Designing a nanobody against Ribonuclease VapC

The target is Ribonuclease VapC from Acidimicrobiia: MIVDASVGVEIVRKTPLGQRAIQLLDDDLHAPDIFLAEVFHVLKRMTVLKQITSRDAKISAALVGQMPLTFLTVSNYQSQLWDEATKVSSYDAHYVVLAKSLGQPIITLDEKLMRRKDLGVEFVVVR

The starting nanobody, numbered sequentially along its chain, is: QVQLQESGGGLVQAGGSLRLSCAASGNSFYSNIMGWYRQAPGKEREFVAAIFVTELPSYADSVKGRFTISRDNAKNTVYLQMNSLKPEDTAVYYCASSNGRYWGQGTQVTVSS

In silico complex, binder last:
């Protein structure tokens, strides 16, 4: 299962959506190498917006290391990344390429991405 | 192939405590996530608690502060310490592996007022 950064943030922030996401996770969890940069970006933005303190963001960032994720580089998939980036954001393209490469679904909170039935990937919906 | 066996259920008075155990057996069994679910008569099965292999826990709101999930990875065993039990906690409690791939047979917990 490919774990999107939005799901990762909810899990380490221990939100109700994060709790629901945990119930859907399998034993084979992956993320692309950009996952950490995306989680840090979201946590930083939350501190700028005063939604959380810097201390809370630091705690949440450390909890990412307690998620049993295997990080995989997509550095050898430049052609496939570009093809997917014509259809979705360049960030989302990393997740789509990884999902296709492993034959695994993506768990995400991005409703626009989940509606993309044309991508040839399966999605796990968090409600 | 993989078998989950719950134990520790029983009858207890309100305000009491119970400790459930779930032993996993099977060759080279690992689960990134183990959890507890419960089902009361006439109700749907509901989430209680989950724990990552790294020991990071998660709880349903109805049990936060009263229940504690833990795991012993060396023994492939997961525990649920249930304190301050209420009649509403009466249910069959099920141990489950990641996304419900494997389920135990359940153990009855009955909390009398």
């Amino acid at each position: 299962m490919i774990v999107d950064a939005s799901v990762g943030v909810e899990i380490v922030r221990k939100t109700p959506l994060g709790q629901r996401a945990i119930q859907l996770l399998d034993d084979d969890l992956h993320a692309p190498d950009i996952f950490l940069a995306e989680v840090f970006h979201v946590l930083k933005r939350m501190t700028v917006l005063k939604q959380i303190t810097s201390r809370d963001a630091k705690i949440s960032a450390a909890l990412v290391g307690q998620m049993p994720l295997t990080f995989l580089t997509v550095s050898n998939y430049q052609s496939q990344l570009w093809d997917e980036a014509t259809k979705v954001s360049s960030y989302d393209a990393h997740y789509v390429v990884l999902a296709k490469s492993l034959g695994q679904p993506i768990i995400t909170l991005d409703e626009k991405l989940m509606r993309r039935k044309d991508l040839g990937v399966e999605f796990v919906v968090v409600r | 192939q993989v078998q989950l066996q719950e134990s520790g259920g029983g009858l207890v008075q309100a305000g009491g405590s119970l400790r459930l155990s779930c032993a996993a057996s099977g060759n080279s069994f690992y689960s990134n996530i183990m959890g507890w679910y419960r089902q009361a008569p006439g109700k749907e099965r509901e989430f209680v608690a989950a724990i990552f292999v790294t020991e990071l826990p998660s709880y349903a709101d109805s049990v936060k502060g009263r229940f504690t999930i833990s795991r012993d990875n060396a023994k492939n065993t997961v525990y649920l310490q249930m304190n301050s039990l209420k009649p509403e906690d009466t249910a069959v409690y099920y141990c489950a592996s990641s996304n419900g791939r494997y389920w135990g047979q359940g153990t009855q917990v009955t909390v009398s007022s």

Every structure and binding effect described here is a computer prediction, not a measurement.

1. Problem: The starting design is the first baseline. Its Asn99, in CDR3, rests against target Leu24, Leu25 and Asp26 and forms a backbone-to-backbone hydrogen bond with Leu25. If N99K were made, would you expect a stronger or weaker binder? Solution: Weaker, the prediction says. The candidate has no reliable pose, so the baseline stays. Lysine could make the same backbone bond, which suggests that its length or charge is the difficulty.

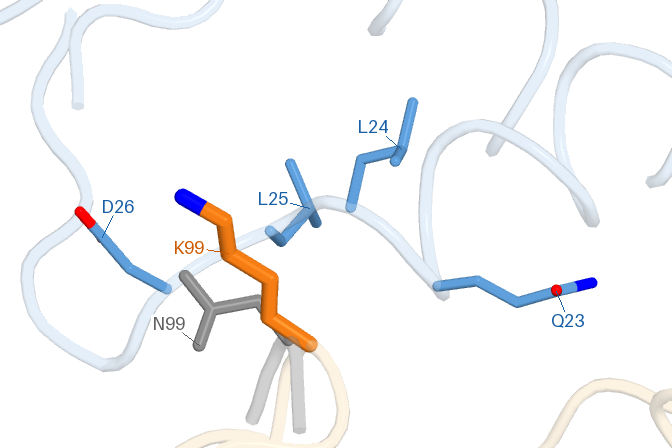
N99K beside target Gln23, Leu24, Leu25 and Asp26, with the old side chain gray, the new one orange and target residues blue. The close-ups each come from a single predicted structure, whose polar contacts are dashed; only those that persist from model to model count as bonds in the text.

2. Problem: In CDR2, Leu56 leans on target Gln66, while Ser58 grazes target Gln19 and Ile22. Would L56I with S58V be a step backward? Solution: Yes, predicted binding worsens greatly, and no convincing complex emerges. Both new side chains branch close to the backbone and might strain the loop, but their effects cannot be separated.

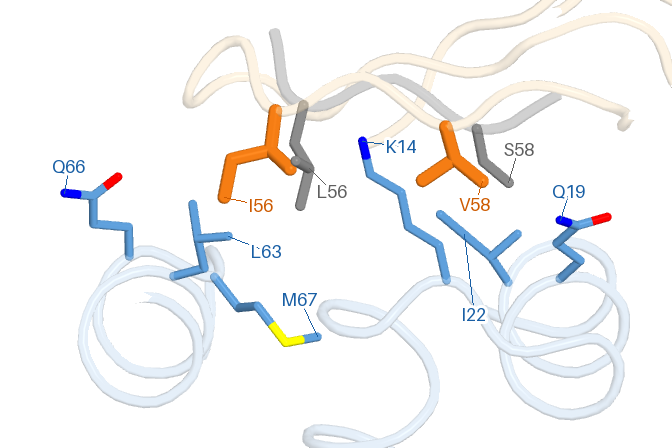
L56I and S58V near target Gln19, Ile22 and Gln66.

3. Problem: In CDR1, Tyr30 just brushes target Asp27, and Ile33 packs against target Leu25. Should you prioritize Y30K with I33W? Solution: No, deprioritize it; predicted binding falls sharply and the pose is uncertain. Tryptophan may be too large for the space beside Leu25, although the lysine could contribute.

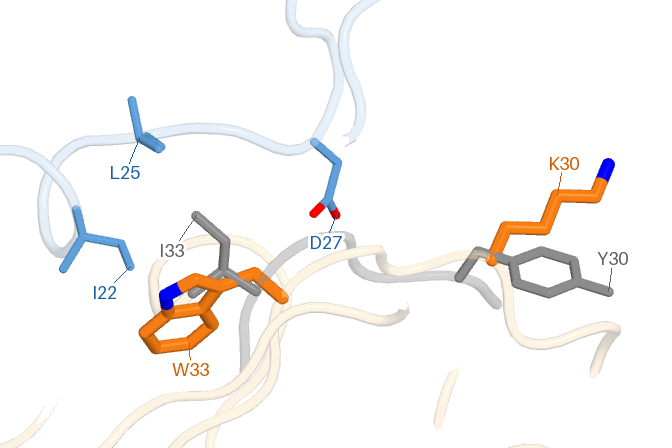
Y30K and I33W with target Ile22, Leu25 and Asp27.

4. Problem: Ser31, in CDR1, hydrogen-bonds to target Asp27. What is S31H likely to do to binding? Solution: Likely diminish it, and by a lot. There is no dependable pose to inspect. The histidine ring may be unable to reproduce the bond that serine makes in this baseline.

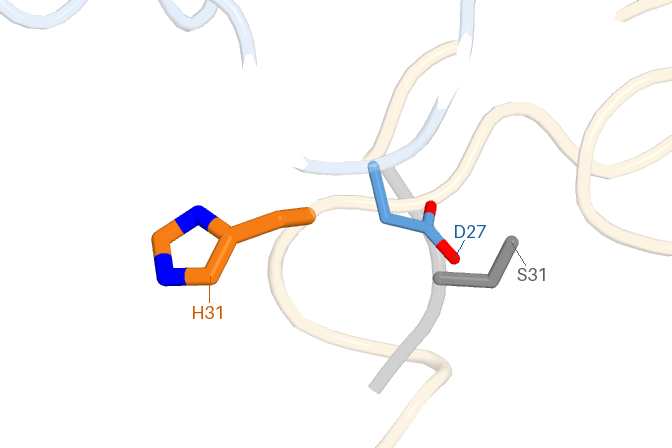
S31H laid onto the baseline's pose beside target Asp27.

5. Problem: In CDR2, Val53 sits against target Pro68, and Leu56 against target Gln66. Imagine a version differing only by V53R and L56V. How would its affinity compare? Solution: Its predicted affinity is much lower, with no trustworthy placement on the target. A long, charged arginine seems a poor partner for the nonpolar proline ring, but this candidate does not test it alone.

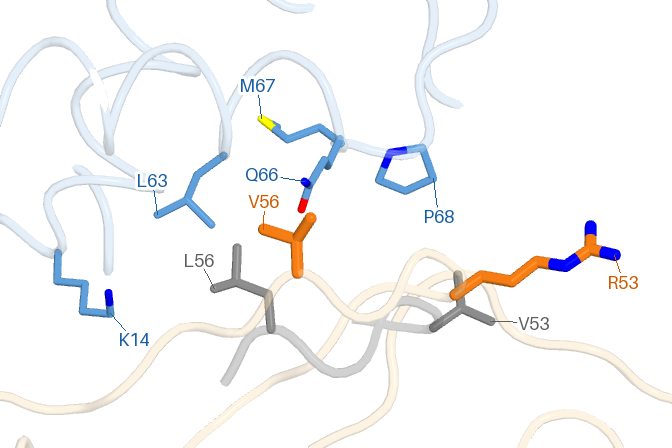
V53R and L56V near target Gln66, Met67 and Pro68.

6. Problem: Asn32, in CDR1, touches target Asp27 and Pro68. It hydrogen-bonds to Asp27 through its own backbone and also bonds to that residue's backbone. Would N32F help or hurt? Solution: It is predicted to hurt badly, leaving the binding geometry unresolved. Phenylalanine adds bulk and has no amide group, so it probably suits this acidic loop poorly.

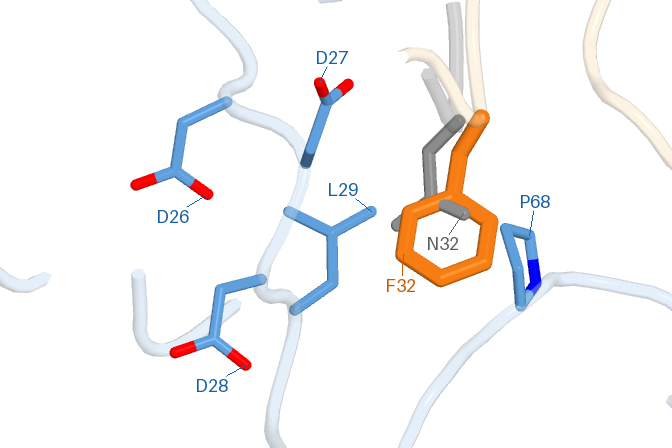
N32F with target Asp26, Asp27, Leu29 and Pro68.

7. Problem: Binder Ile33 lies against target Leu25. Thr54, in CDR2, touches target Gln66 and hydrogen-bonds to its backbone. With I33T and T54I, would you expect a stronger or weaker binder? Solution: Stronger in the model, and this candidate becomes the baseline. Thr33 contacts target Ile22 and hydrogen-bonds to its backbone, while Ile54 stays against Gln66 without the old bond. Binder Asn32 trades some of its hold on Asp27 for a bond to the backbone of target Asp26, and binder Ser98 leaves Asp27. Binder Phe52 reaches target Leu29, and binder Leu56 reaches target Ile11. The new polar anchor and wider nonpolar packing may explain the gain, which belongs to the pair.

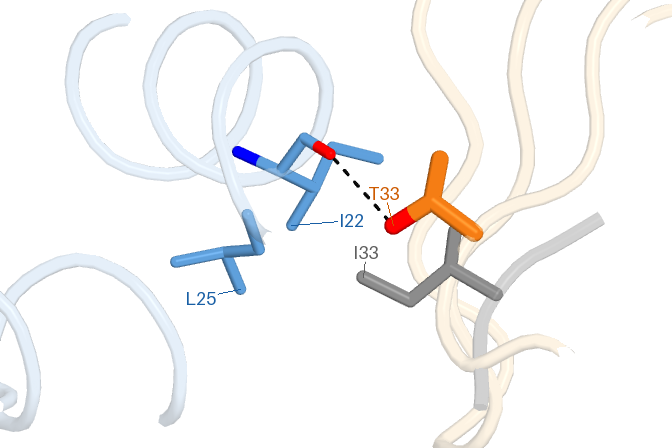
I33T beside target Ile22 and Leu25.

8. Problem: Binder Ser31 still hydrogen-bonds to target Asp27, and Ile51, in CDR2, makes only glancing contact with target Ile22. Would S31T with I51F be a step backward? Solution: Yes, a long one for predicted binding, and the model cannot settle on a pose. Threonine retains a hydroxyl, so the bulky phenylalanine disturbing CDR2 is a plausible but unproven cause.

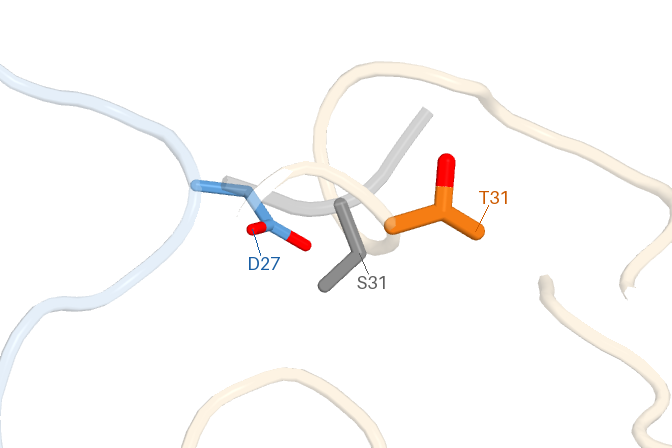
S31T laid onto the baseline's pose next to target Asp27.

9. Problem: Binder Tyr30 grazes target Asp27. Binder Leu56 now lies against target Ile11, Lys14, Gly18, Gln19 and Ile22. Should you prioritize Y30R with L56V? Solution: Yes; predicted binding rises, and both changes join the baseline. Arg30 has no persistent target contact, and Val56 keeps Ile11 and Lys14. Binder Phe52 and Ile54 both gain target Met67. The smaller valine may let CDR2 settle more snugly, or arginine may favor the acidic surface from a distance. L56V also appears in candidate 5, so its partner change or the baseline evidently matters.

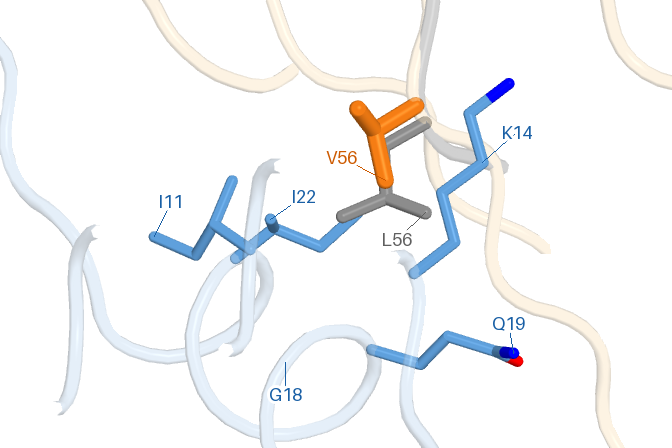
L56V among target Ile11, Lys14, Gly18, Gln19 and Ile22.

10. Problem: Binder Asn32 hydrogen-bonds to target Asp27 and the Asp26 backbone, and touches Asp27 and Pro68. Ala50, in CDR2, skims target Ile22 and Gln23. What are N32I and A50I likely to do to binding? Solution: Likely diminish it. Ile32 meets target Asp27, Leu29 and Pro68 without the hydrogen bonds, and Ile50 presses on Ile22. Binder Asn99 gains a bond to the target Leu25 backbone, but binder Thr33 loses its bond to Ile22. The added packing apparently cannot repay the lost polar anchors, so the baseline stands.

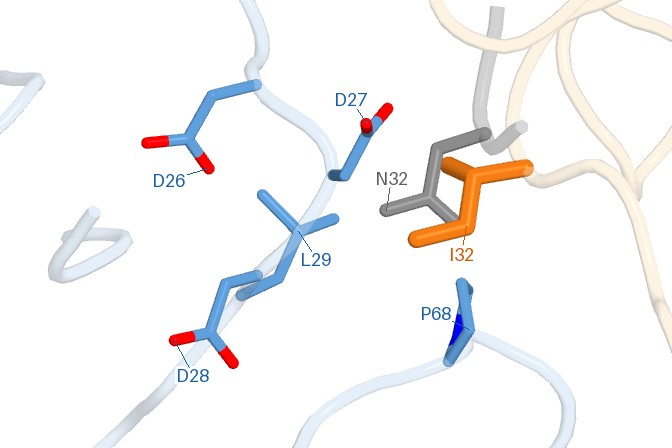
N32I with target Asp26, Asp27, Leu29 and Pro68.

11. Problem: Binder Ser58 now contacts target Gln19 and Ile22, and hydrogen-bonds to the Gln19 backbone and to target Gln23. Binder Asn99 only brushes target Gln23, Leu24 and Leu25. How would the affinity of a version with S58A and N99S compare? Solution: Predicted affinity is roughly unchanged, and the baseline is kept. Ala58 retains the packing without the bonds, Ser99 grazes target Asp27, and binder Ile54 picks up target Leu63. Unless the effects cancel, small size may matter more at position 58 than the hydroxyl does.

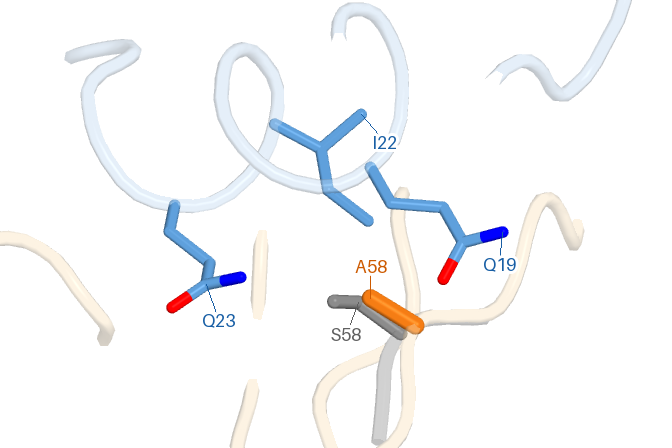
S58A beside target Gln19, Ile22 and Gln23.

12. Problem: Binder Val56 rests on target Ile11 and Lys14, and binder Ser58 sits against target Gln19 and Ile22 while bonding to Gln19 and Gln23. Would V56A with S58Y help or hurt? Solution: The prediction is that it hurts severely, with no credible pose. Alanine may give up useful nonpolar contact, and tyrosine may crowd the target helix. Either could be responsible.

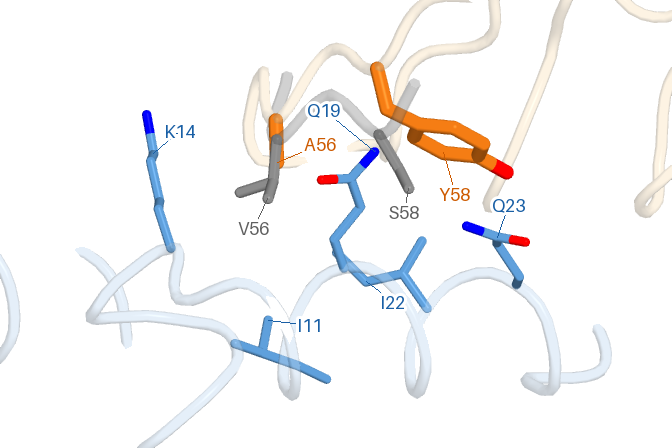
V56A and S58Y with target Ile11, Lys14, Gln19, Ile22 and Gln23.

13. Problem: In the present baseline, binder Ser31 only grazes target Asp27. If S31I were made, would you expect a stronger or weaker binder? Solution: Stronger, as computed, and the change is carried forward. Ile31 is just as marginal against Asp27, so the contacts do not explain the gain. Serine no longer has the hydrogen bond it had when candidate 4 was tried, which may make it easier to replace.

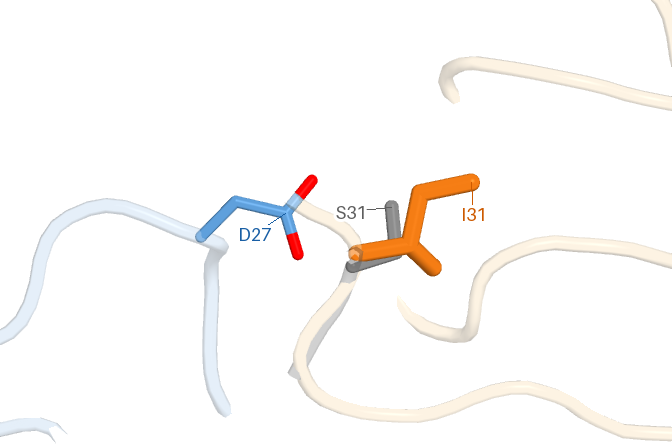
S31I next to target Asp27.

14. Problem: Binder Ile31 lightly touches target Asp27. Ser98, in CDR3, contacts target Gln23 and hydrogen-bonds to the target Leu25 backbone. Would I31R with S98V be a step backward? Solution: Yes, predicted binding worsens markedly. Arg31 bonds to the Asp27 backbone and forms a salt bridge with target Asp28, and binder Arg101 forms one with Asp27. However, Val98 keeps only the Gln23 contact, and binder Asn32 loses its hold on target Asp26 and Asp27. Exposed salt bridges often pay little because they compete with water, and here they seem not to replace the lost backbone bonds.

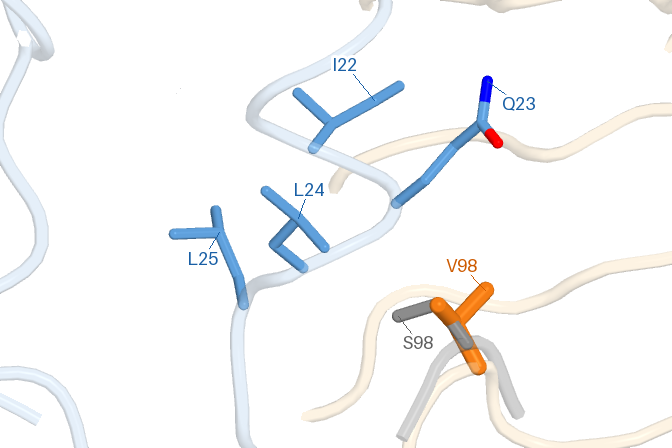
S98V beside target Ile22, Gln23, Leu24 and Leu25.

15. Problem: In CDR2, Ala50 skims target Ile22 and Gln23, and Pro57 skims target Gln19 and Ile22. Should you prioritize A50V with P57H? Solution: No; predicted binding falls steeply. Val50 packs against Ile22 and Gln23, while His57 remains peripheral. Binder Asn99 gains target Leu24, and binder Ser58 loses Ile22. These small shifts hardly explain so large a drop. Valine may push against the helix, or losing proline may loosen the loop.

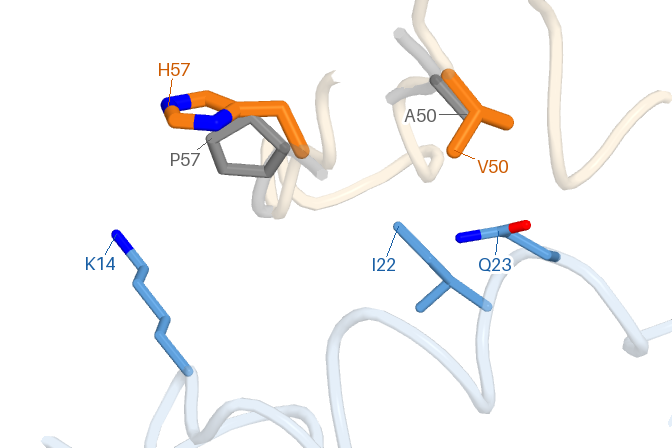
A50V and P57H near target Lys14, Ile22 and Gln23.

16. Problem: Binder Ala50 lies at the edge of target Ile22 and Gln23. Phe52, also in CDR2, nestles among target Ile11, Ile22, Leu25, Leu29, Met67 and Pro68. What are A50W and F52V likely to do to binding? Solution: Likely diminish it drastically, and no reliable complex is predicted. Valine probably underfills the hydrophobic patch, while tryptophan adds bulk where there may be little room.

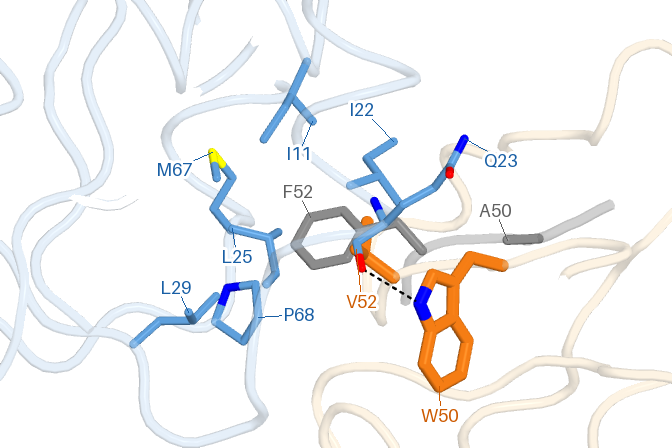
A50W and F52V with target Ile11, Ile22, Gln23, Leu25, Leu29, Met67 and Pro68.

17. Problem: Binder Arg30 brushes target Asp27 and Pro68. Binder Ser98 touches target Gln23 and bonds to the target Leu25 backbone. How would the affinity of a version with R30V and S98D compare? Solution: Predicted affinity is far lower, and the pose is in doubt. The pair removes a positive charge and adds a negative one near target Asp26 and Asp27, so repulsion is plausible. Aspartate also cannot donate a hydrogen bond as serine's hydroxyl does.

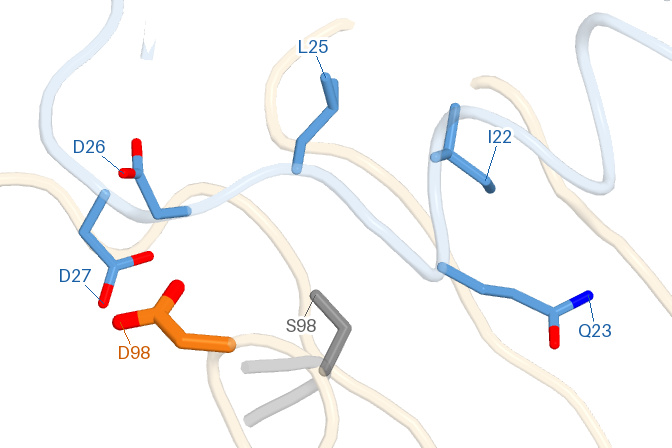
S98D laid onto the baseline's pose near target Gln23, Leu25, Asp26 and Asp27.

18. Problem: Binder Phe52 contacts target Ile11, Ile22, Leu25, Leu29, Met67 and Pro68. Would F52L alone help or hurt? Solution: It hurts greatly in the prediction. Leu52 retains only Leu25, and a new bond from binder Asn32 to the target Asp27 backbone does not compensate. Being hydrophobic seems insufficient here; the broad, flat ring is probably what spans the patch.

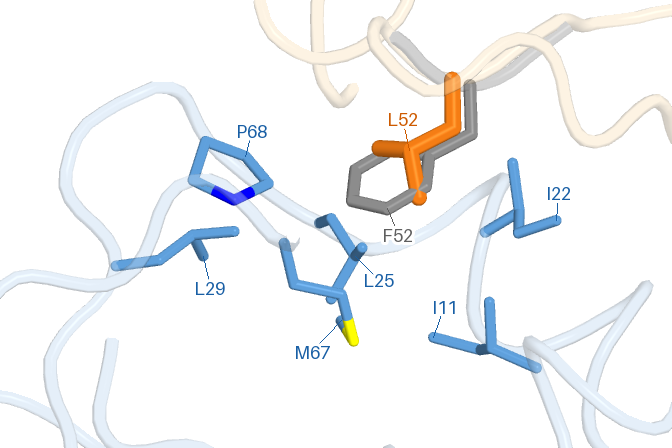
F52L among target Ile11, Ile22, Leu25, Leu29, Met67 and Pro68.

19. Problem: Binder Asn32 hydrogen-bonds to target Asp27 and the Asp26 backbone. Binder Ser58 contacts target Gln19 and Ile22 and bonds to Gln19 and Gln23. With N32V and S58Y, would you expect a stronger or weaker binder? Solution: Much weaker, by prediction. Val32 keeps the backbone bond to Asp27 and reaches target Leu29, but loses Asp26. Tyr58 spreads over target Ile11, Lys14, Gln19 and Ile22 and bonds to the Ile11 backbone, and binder Tyr37 gains a bond to Gln23. Meanwhile, binder Phe52 loses Leu29 and binder Val56 loses Ile11. The new contacts may come at the expense of better ones.

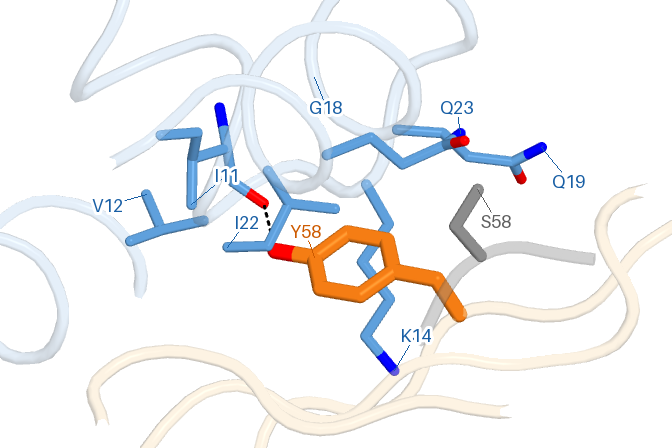
S58Y with target Ile11, Lys14, Gln19, Ile22 and Gln23.

The best design is candidate 13, which carries Y30R, S31I, I33T, T54I and L56V. It has a confidently modelled interface and is predicted to bind far better than the start: QVQLQESGGGLVQAGGSLRLSCAASGNSFRINTMGWYRQAPGKEREFVAAIFVIEVPSYADSVKGRFTISRDNAKNTVYLQMNSLKPEDTAVYYCASSNGRYWGQGTQVTVSS

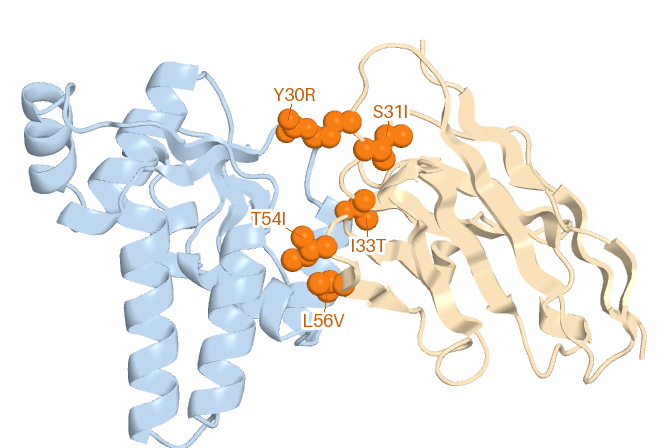
The whole final complex, with the target pale blue, the binder pale orange and the side chains that differ from the start as orange spheres.

The predictions favor a hydrophobic center bordered by small hydrogen-bonding residues. The clearest preference is for phenylalanine at binder position 52, covering target Ile11, Ile22, Leu25, Leu29, Met67 and Pro68. Moderately sized nonpolar side chains surround it: Val53 on target Pro68, Ile54 on target Gln66 and Met67, and Val56 on target Ile11 and Lys14.

At the border, the predictions favor residues that bond to the target's backbone: binder Asn32 to Asp26, Thr33 to Ile22 and Ser98 to Leu25. Binder position 58 does best when small, with serine or apparently alanine against target Gln19 and Ile22, while framework Phe47 rests on target Gln23. Ile31 is favored for reasons the contacts leave open, and Arg30 arrives only alongside Val56.

The predictions argue against shrinking Phe52, making position 32 hydrophobic, or putting histidine at 31 or lysine at 99, the last two tested only in the starting design. On the weaker evidence of paired changes, they also discourage enlarging Ala50, replacing Ser98, or placing tryptophan at 33, arginine at 53 or tyrosine at 58. Extra contacts, even salt bridges, are not favored when they displace the central packing or the backbone hydrogen bonds.